# Side-chain replacements in an antibody Fv against a bacterial nucleoid-associated protein

The target was a bacterial nucleoid-associated protein.

Target sequence: MGVFDKAKDMYKLQKQAKEIKKKLENIHIESAEEGVTITIDGHQTVISVKIEPSAMEKMEILPETLKKAFNKAIKKSQEIAAAEMKSVMGDMGLGM

Starting Fv, numbered sequentially along each chain: VH: QITLKESGPTLVKPTQTLTLTCTFSGFSLSTDNVGLSWIRQPPGKALEWLASIFWNDKTSYNPSLKSRLTVTKDTSKNQVVLTMTNMDPVDTATYYCARVQNNSFGYWGQGTLVTVSS VL: DIQMTQSPSSLSTSVGDRVTITCRASQDIVFLLAWYQQKPGKAPKLLIYDASKGHSGVASRFSGSGSGTDFTFTISSLQPEDVATYFCQQYIGIRYTFGQGTKLEIK

Predicted starting complex, target first:
Amino acid sequence: MGVFDKAKDMYKLQKQAKEIKKKLENIHIESAEEGVTITIDGHQTVISVKIEPSAMEKMEILPETLKKAFNKAIKKSQEIAAAEMKSVMGDMGLGM
Amino acid sequence: QITLKESGPTLVKPTQTLTLTCTFSGFSLSTDNVGLSWIRQPPGKALEWLASIFWNDKTSYNPSLKSRLTVTKDTSKNQVVLTMTNMDPVDTATYYCARVQNNSFGYWGQGTLVTVSS
Amino acid sequence: DIQMTQSPSSLSTSVGDRVTITCRASQDIVFLLAWYQQKPGKAPKLLIYDASKGHSGVASRFSGSGSGTDFTFTISSLQPEDVATYFCQQYIGIRYTFGQGTKLEIK
């Protein structure tokens, strides 16, 4: 009984997850670190990278600054996707 | 410089269809990864989002009004058009268009008051 | 659909006072919340986006905080020109809902 109900719910979730991913293309996530600003969309496609002159002057740490900014943007995108999926599961009465 | 301006009738009769145009400049709705939204405010009341259209042709509508709304764009004219059917006196409001970037509304038109009465 | 509930609905206080307005979302919106100021007869003005980031040209006395479902907007030292209605807006996804507003007045 519960296994069959869970399998049916998982199919609905997979279908809704695909719809959410298509919707995320229109969501932009901005992340900033010490003169570096990264913008990605909800699919984690990079929209823009902005590097201020002050960050350019610190070339030896710039790669680490970029890494931090990218990773922060990616983490934010994962949180948004998770929140959207949780919302869909609630709307479907799945209790998540 | 980014500007948006709403245009269209200021008085409509009940049951008529309202057509409003937002003419904008200073950005591109085809290349700038932005959107344009219609938002209304009845006198003395809260803002209510109506519809949005984006650079990638995606549209989104307020679910409570979806059957009455259509939003379209003409990127060659820098225009977005809202159509709202079956107008009623409760739809009397100031109608704004606003640019969506990073999902918030940083630039707004001045608004146009639309009165619905017999 | 995501409901946004603001508190208080109105507030009267003195110049120089700290003002706090809260906004609660009916579900997790992560940090995807904006705060607006609206004066009578004018279009809204974006003050804060992504819960805590000041929009360009916005005075530093305006700030925002919070995540998840509970968000706070603060004016650190109220000025006479801050008399307005303030409201929040959630934007998780491409469906937008606004709080009902908080009318701010000076005693």

Every structure and outcome described here was computed, and none was measured by experiment.

## The light-chain loops

The first mutant changed light-chain Gly93 to Asn in CDR-L3, where the glycine only grazed target Lys23, Ile27 and Glu84. Modeling suggested much looser binding than for the starting design, which remained the incumbent. No reliable bound arrangement emerged, possibly because the loop needed glycine's small size or backbone freedom.

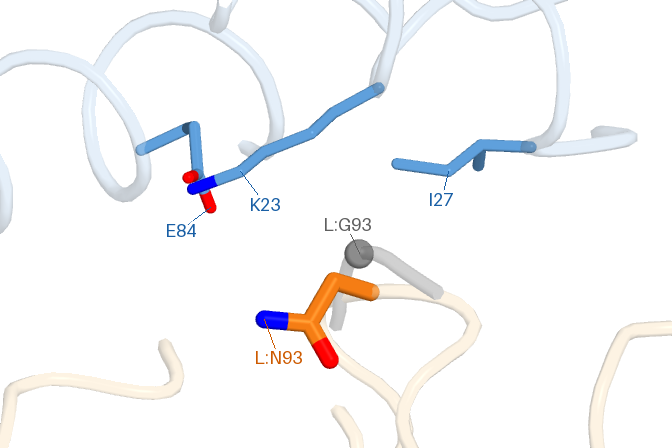
Light-chain Gly93 to Asn, with the old residue in gray, the new in orange, and target Lys23, Ile27 and Glu84 in blue. These views use one predicted model apiece and draw its polar contacts as dashes; the text follows the consensus of the predictions, so the two can differ.

The next replacement, light-chain Gly93 to Tyr, put an aromatic ring at the same lightly contacting position. Once it was made, the predicted interaction was severely undermined. The complex was again uncertain, and the failure of two such different side chains suggested that the position had little room for one.

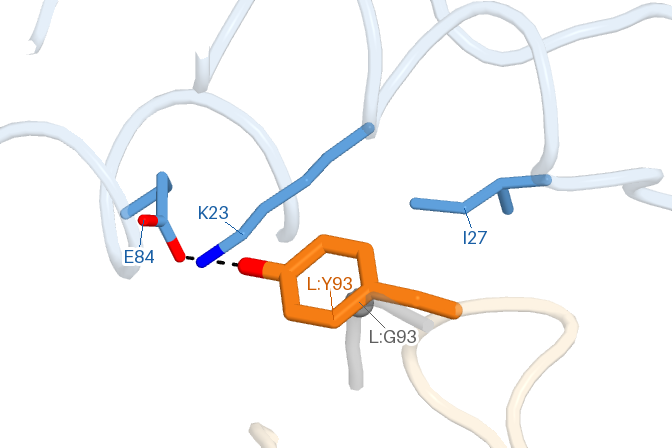
Light-chain Gly93 to Tyr, with target Lys23, Ile27 and Glu84.

In CDR-L1, light-chain Val30 to Ser altered a residue that rested against Glu79 and Ile80 on a target helix. The computed outcome for engagement was a large loss. The mutant could not be placed with confidence, and a small polar serine was probably a poor partner for the target's isoleucine.

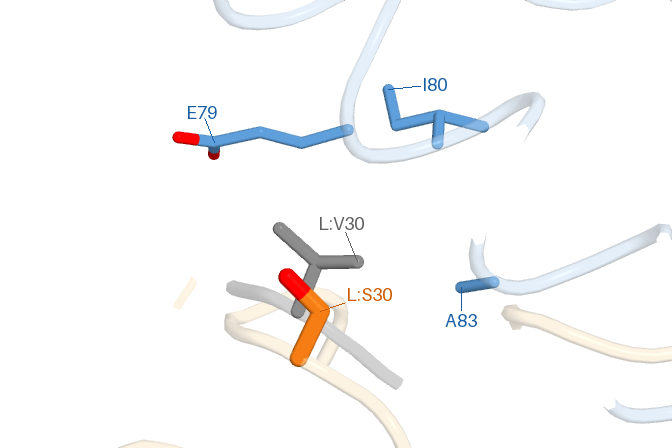
Light-chain Val30 to Ser, overlaid on the incumbent's pose, with target Glu79, Ile80 and Ala83.

Light-chain Lys53 to Val, in CDR-L2, replaced a lysine that formed a salt bridge with target Glu30 and a hydrogen bond to its backbone, while lying near the like charge of target Lys76. Applied to the incumbent, the replacement was predicted to disfavor binding strongly. No dependable pose resulted. Pairing with the glutamate, which valine cannot do, apparently outweighed any repulsion between the lysines.

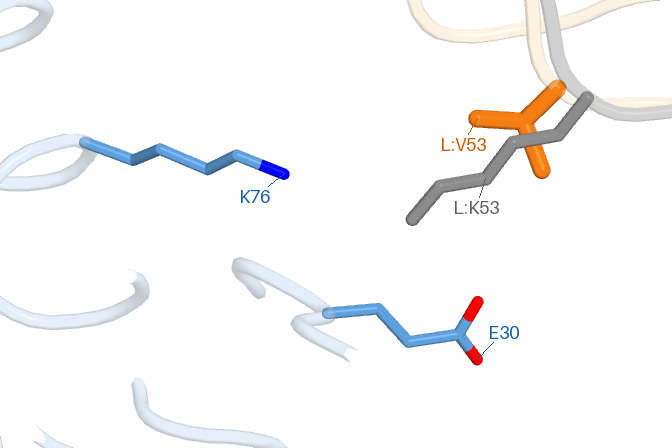
Light-chain Lys53 to Val, overlaid on the incumbent's pose, with target Glu30 and Lys76.

Light-chain Val30 to Thr returned to the contact with target Glu79 and Ile80. It was flagged for a possible large loss of affinity, and its bound geometry was unresolved. Threonine has nearly valine's shape but exchanges a methyl for a hydroxyl, so this result and the serine together pointed to a need for nonpolar surface.

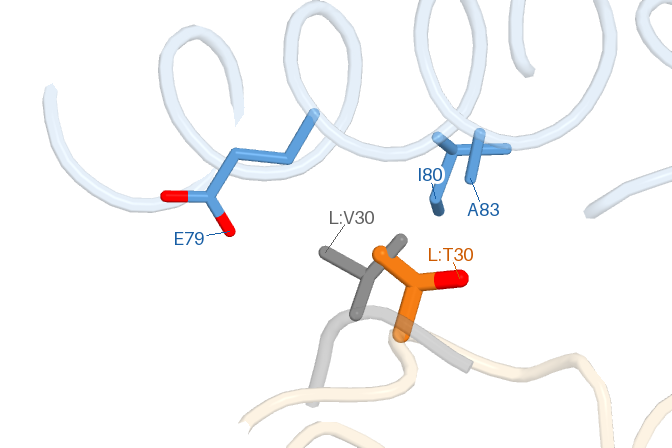
Light-chain Val30 to Thr, with target Glu79, Ile80 and Ala83.

Light-chain Ile92 to Leu changed the branching of a CDR-L3 side chain that lay against target Glu84. When binding was computed, the replacement helped. Leucine kept that contact and also reached target Ala83, perhaps because branching farther from the backbone fitted the helix surface better. This mutant became the incumbent.

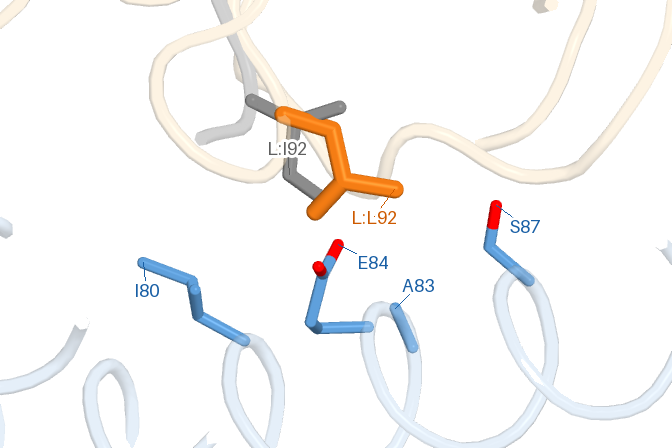
Light-chain Ile92 to Leu, with target Ile80, Ala83, Glu84 and Ser87.

## Polar contacts on both chains

Heavy-chain Asn56 to Val, in CDR-H2, replaced an amide that hydrogen-bonded to target Glu25 and Asn26 in the incumbent. Modeling suggested that binding was greatly loosened. No convincing complex was obtained, plausibly because a valine side chain could supply neither bond.

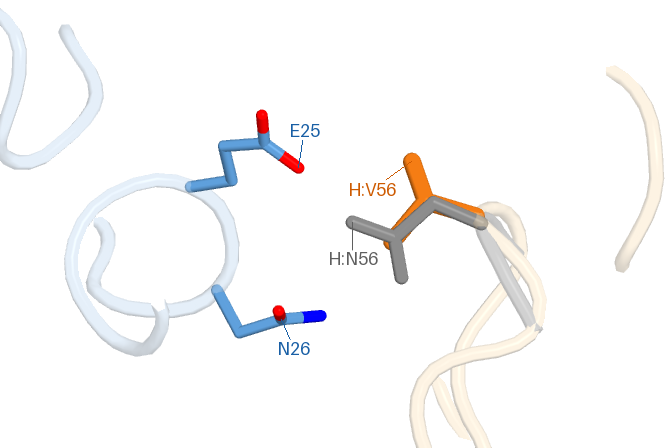
Heavy-chain Asn56 to Val, overlaid on the incumbent's pose, with target Glu25 and Asn26.

A double mutant combined light-chain Lys53 to Ser with light-chain Arg95 to Gly. The lysine had paired with target Glu30, while the arginine, in CDR-L3, had formed a salt bridge with target Asp91 and sat near the like charge of target Lys23. Once both were replaced, the predicted interaction was much weaker, and the Fv had no well-defined placement. Removal of the salt bridges was a likely cause, although the replacements' separate shares could not be determined.

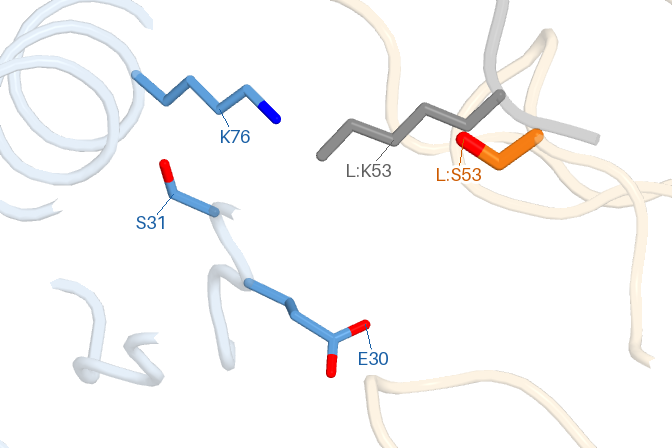
Light-chain Lys53 to Ser, with target Glu30, Ser31 and Lys76.

Heavy-chain Asn56 to Asp substituted a carboxylate of similar shape for the amide bonded to target Glu25 and Asn26. The predicted outcome was a large loss of engagement. The Fv adopted a different pose, in which the aspartate hydrogen-bonded to target His28. Aspartate lacks the amide's hydrogen-bond donor, and its charge may also have been repelled by target Glu25.

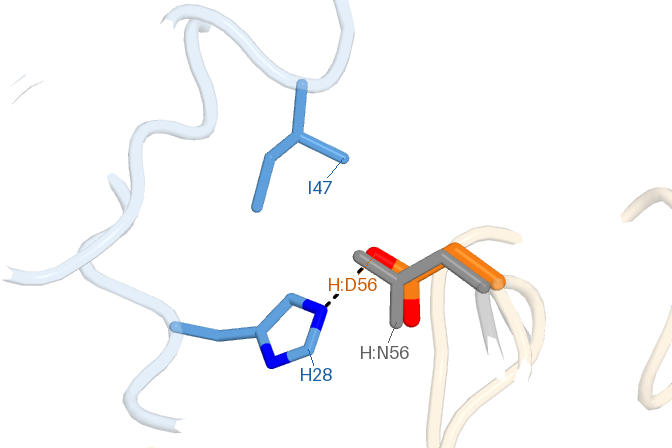
Heavy-chain Asn56 to Asp, with the incumbent overlaid on the new pose, beside target His28 and Ile47.

## CDR-H2 and the target helix around Asn26

Heavy-chain Trp55 to Ser and heavy-chain Ser60 to Leu were made together. The tryptophan had leaned on target Asn26, whereas the serine at position 60 had no persistent contact. Applied to the incumbent, the pair favored predicted binding, and both replacements were carried forward.

Heavy-chain Ser55 made no lasting contact, but heavy-chain Leu60 lay against target Lys22 and Lys23. Target Lys22 also gained packing from heavy-chain Lys58 and a hydrogen bond with the backbone of heavy-chain Thr59, and heavy-chain Lys66 formed a salt bridge with target Glu19. Heavy-chain Asn56 lost its bond to target Glu25, light-chain Ile94 left target Asn26, and light-chain Arg95 no longer lay near target Lys23. Leucine may have suited the lysines' hydrocarbon stems, but neither replacement could be credited alone.

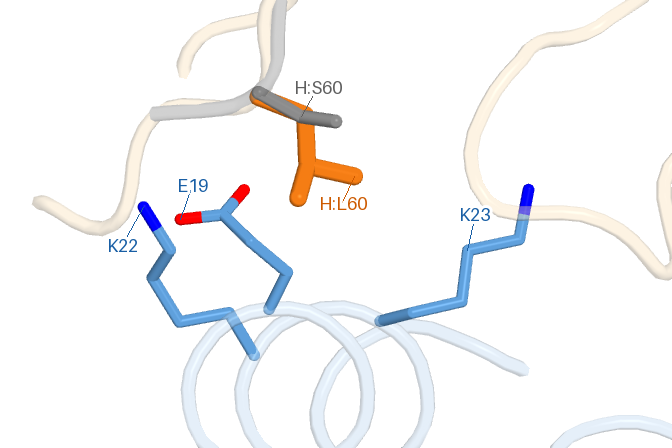
Heavy-chain Ser60 to Leu, with the earlier binder overlaid on the new pose, beside target Glu19, Lys22 and Lys23.

In this incumbent, heavy-chain Asn56 to Leu replaced a residue that still hydrogen-bonded to target Asn26. The prediction flagged a large affinity loss. Leucine found no stable partner, and although heavy-chain Leu60 gained contact with target Asn26, heavy-chain Lys58 and Lys66 and light-chain Asp1 lost interactions with target Lys22, Glu19 and Asp91, respectively. Taken with valine and aspartate, this implied a need for the neutral amide.

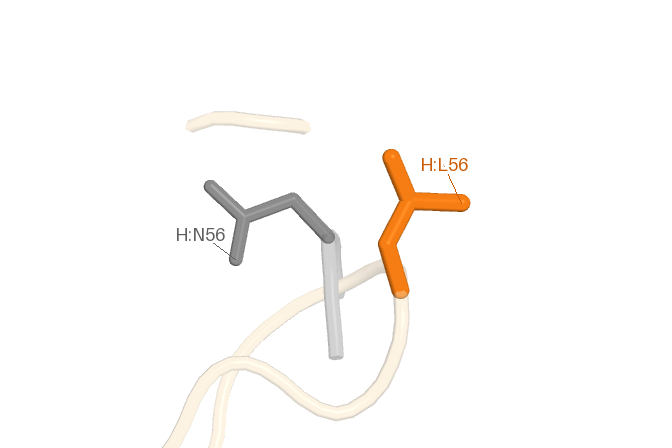
Heavy-chain Asn56 to Leu, with the incumbent overlaid on the new pose and no target residue near enough to draw.

Heavy-chain Phe54 to Leu exchanged a ring packed against target Asn26 for an aliphatic side chain. Evaluated computationally, the replacement hurt binding badly. Leucine still touched that asparagine, but heavy-chain Lys58 lost its packing with target Lys22, and the backbone of light-chain Tyr91 lost a hydrogen bond to target Lys23. The broad, rigid ring may have helped to position the surrounding interface.

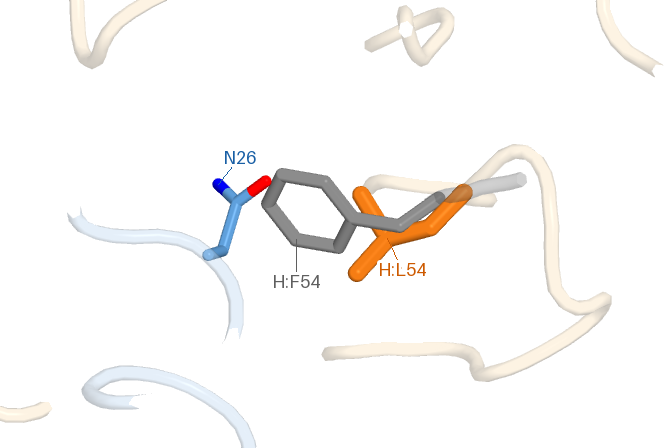
Heavy-chain Phe54 to Leu, with target Asn26.

## Aliphatic positions facing the target helices

Light-chain Leu32 to Val shortened a CDR-L1 side chain in contact with target Ile80. The modeled complex suggested looser binding than the incumbent's. Valine still reached the isoleucine, but light-chain Val30 no longer did, so the longer leucine probably supported the fit of the whole nonpolar patch.

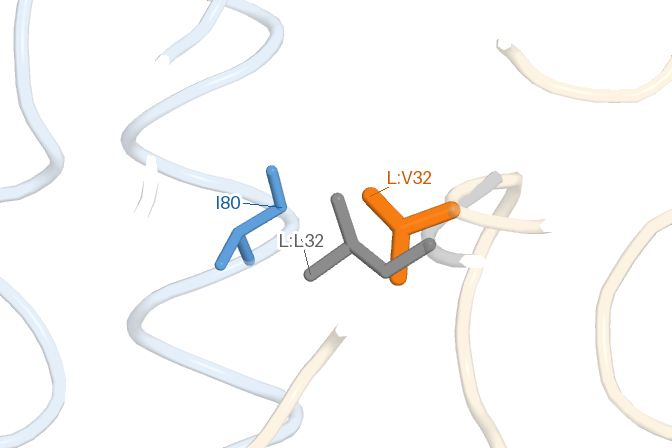
Light-chain Leu32 to Val, with target Ile80.

Light-chain Ile94 to Gln altered a CDR-L3 residue that, in the incumbent, only brushed target Gln16, Glu19 and Lys23. Once it was made, the computed interaction was greatly weakened. Glutamine made marginal contact with target Lys23 and Glu84, and the backbone of light-chain Gly93 gained a hydrogen bond to the latter. However, heavy-chain Thr59 and Leu60 lost their contacts with target Lys22, and heavy-chain Lys66 lost its salt bridge. The polar side chain may have disturbed how CDR-H2 was seated.

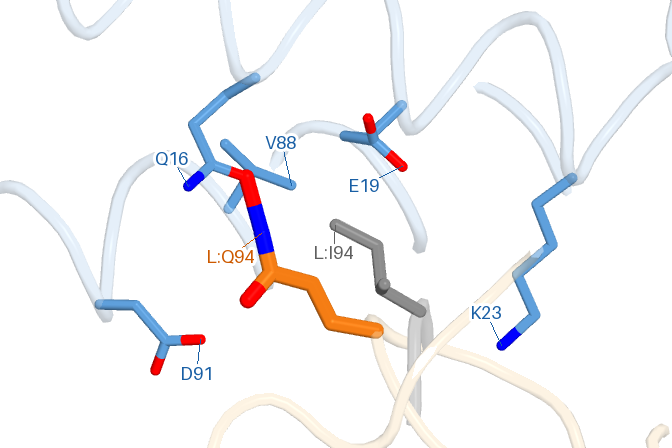
Light-chain Ile94 to Gln, with target Gln16, Glu19, Lys23, Val88 and Asp91.

Light-chain Ile94 to Lys put a positive charge at the same loosely contacting position. The predicted outcome was a loss, though smaller than with glutamine. Lysine merely skimmed target Gln16. The contacts did not explain the decline, although both mutants were consistent with a preference for a nonpolar residue.

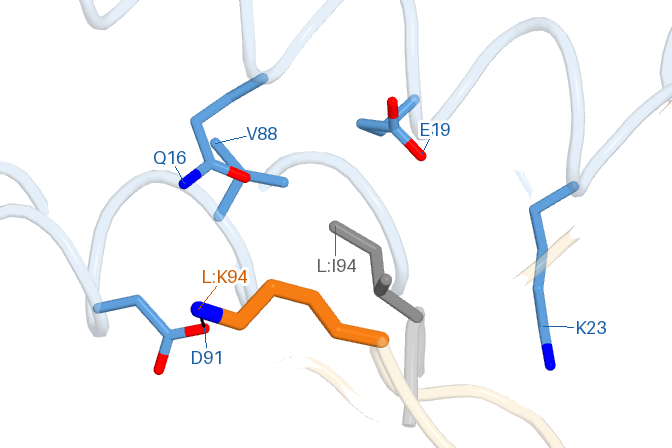
Light-chain Ile94 to Lys, with target Gln16, Glu19, Lys23, Val88 and Asp91.

Heavy-chain Leu60 to Tyr replaced the CDR-H2 leucine lying against target Lys22 and Lys23. Applied to the incumbent, it was predicted to favor binding, and it was retained. Tyrosine kept both contacts, added packing with target Asn26, and hydrogen-bonded to that asparagine and to the backbone of target Lys22. Heavy-chain Asn102 gained a hydrogen bond to target Glu30, and light-chain Ile94 settled against target Lys23 and Asn26. The heavy-chain Lys66 salt bridge was lost, as were backbone hydrogen bonds from light-chain Tyr91 and Gly93 to target Lys23. A ring bearing a hydroxyl probably suited this mixture of hydrocarbon stems and polar groups.

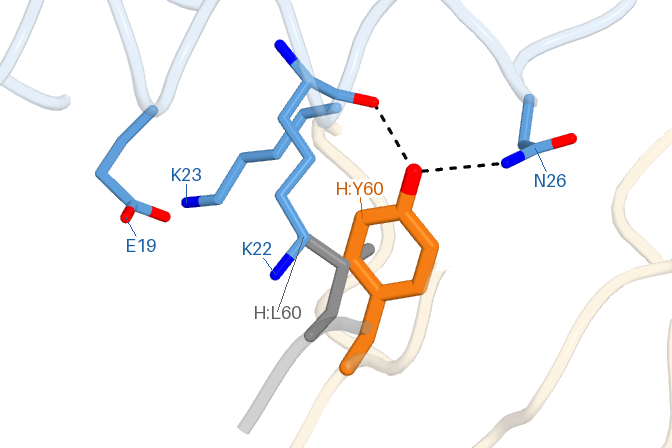
Heavy-chain Leu60 to Tyr, with target Glu19, Lys22, Lys23 and Asn26.

## The interface as a whole

The best design carried light-chain Ile92 to Leu, heavy-chain Trp55 to Ser and heavy-chain Ser60 to Tyr, the last by way of leucine. It ranked far above the starting design, and its interface was predicted with moderate confidence.

Best design: VH: QITLKESGPTLVKPTQTLTLTCTFSGFSLSTDNVGLSWIRQPPGKALEWLASIFSNDKTYYNPSLKSRLTVTKDTSKNQVVLTMTNMDPVDTATYYCARVQNNSFGYWGQGTLVTVSS VL: DIQMTQSPSSLSTSVGDRVTITCRASQDIVFLLAWYQQKPGKAPKLLIYDASKGHSGVASRFSGSGSGTDFTFTISSLQPEDVATYFCQQYLGIRYTFGQGTKLEIK

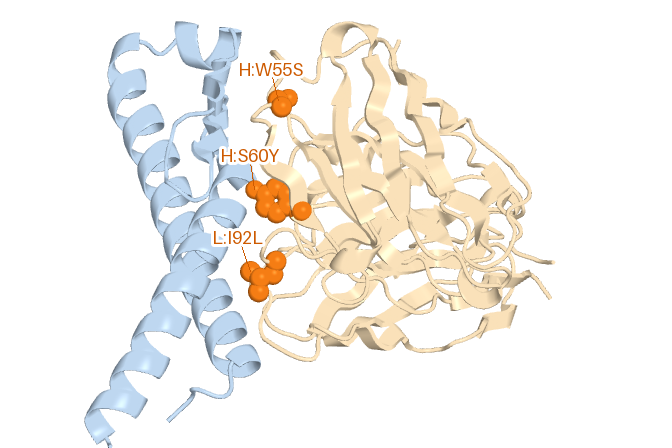
The final complex, with the target in pale blue, the binder in pale orange and the side chains that differ from the start as orange spheres.

The predictions favored nonpolar cover for the target helix from Glu79 to Glu84, supplied by light-chain Val30, Leu32 and Leu92. Around target Lys22, Lys23 and Asn26, they favored packing combined with hydrogen bonding: aromatic rings at heavy-chain 54 and 60, with tyrosine at the latter, a neutral amide at heavy-chain 56, and isoleucine at light-chain 94. Tryptophan at heavy-chain 55 appeared dispensable, at least when position 60 changed with it. Positive charges at light-chain 53 and 95 paired with target Glu30 and Asp91, although only the lysine was tested alone. Heavy-chain Asn102 and Asn103 and light-chain Tyr49 hydrogen-bonded to the target strand bearing His28 and Glu30, but were never varied.

The predictions argued against polar residues at light-chain 30 and 94, smaller side chains at light-chain 32 and heavy-chain 54, and removal of the charge at light-chain 53 or the amide at heavy-chain 56. At light-chain 93, they favored keeping glycine.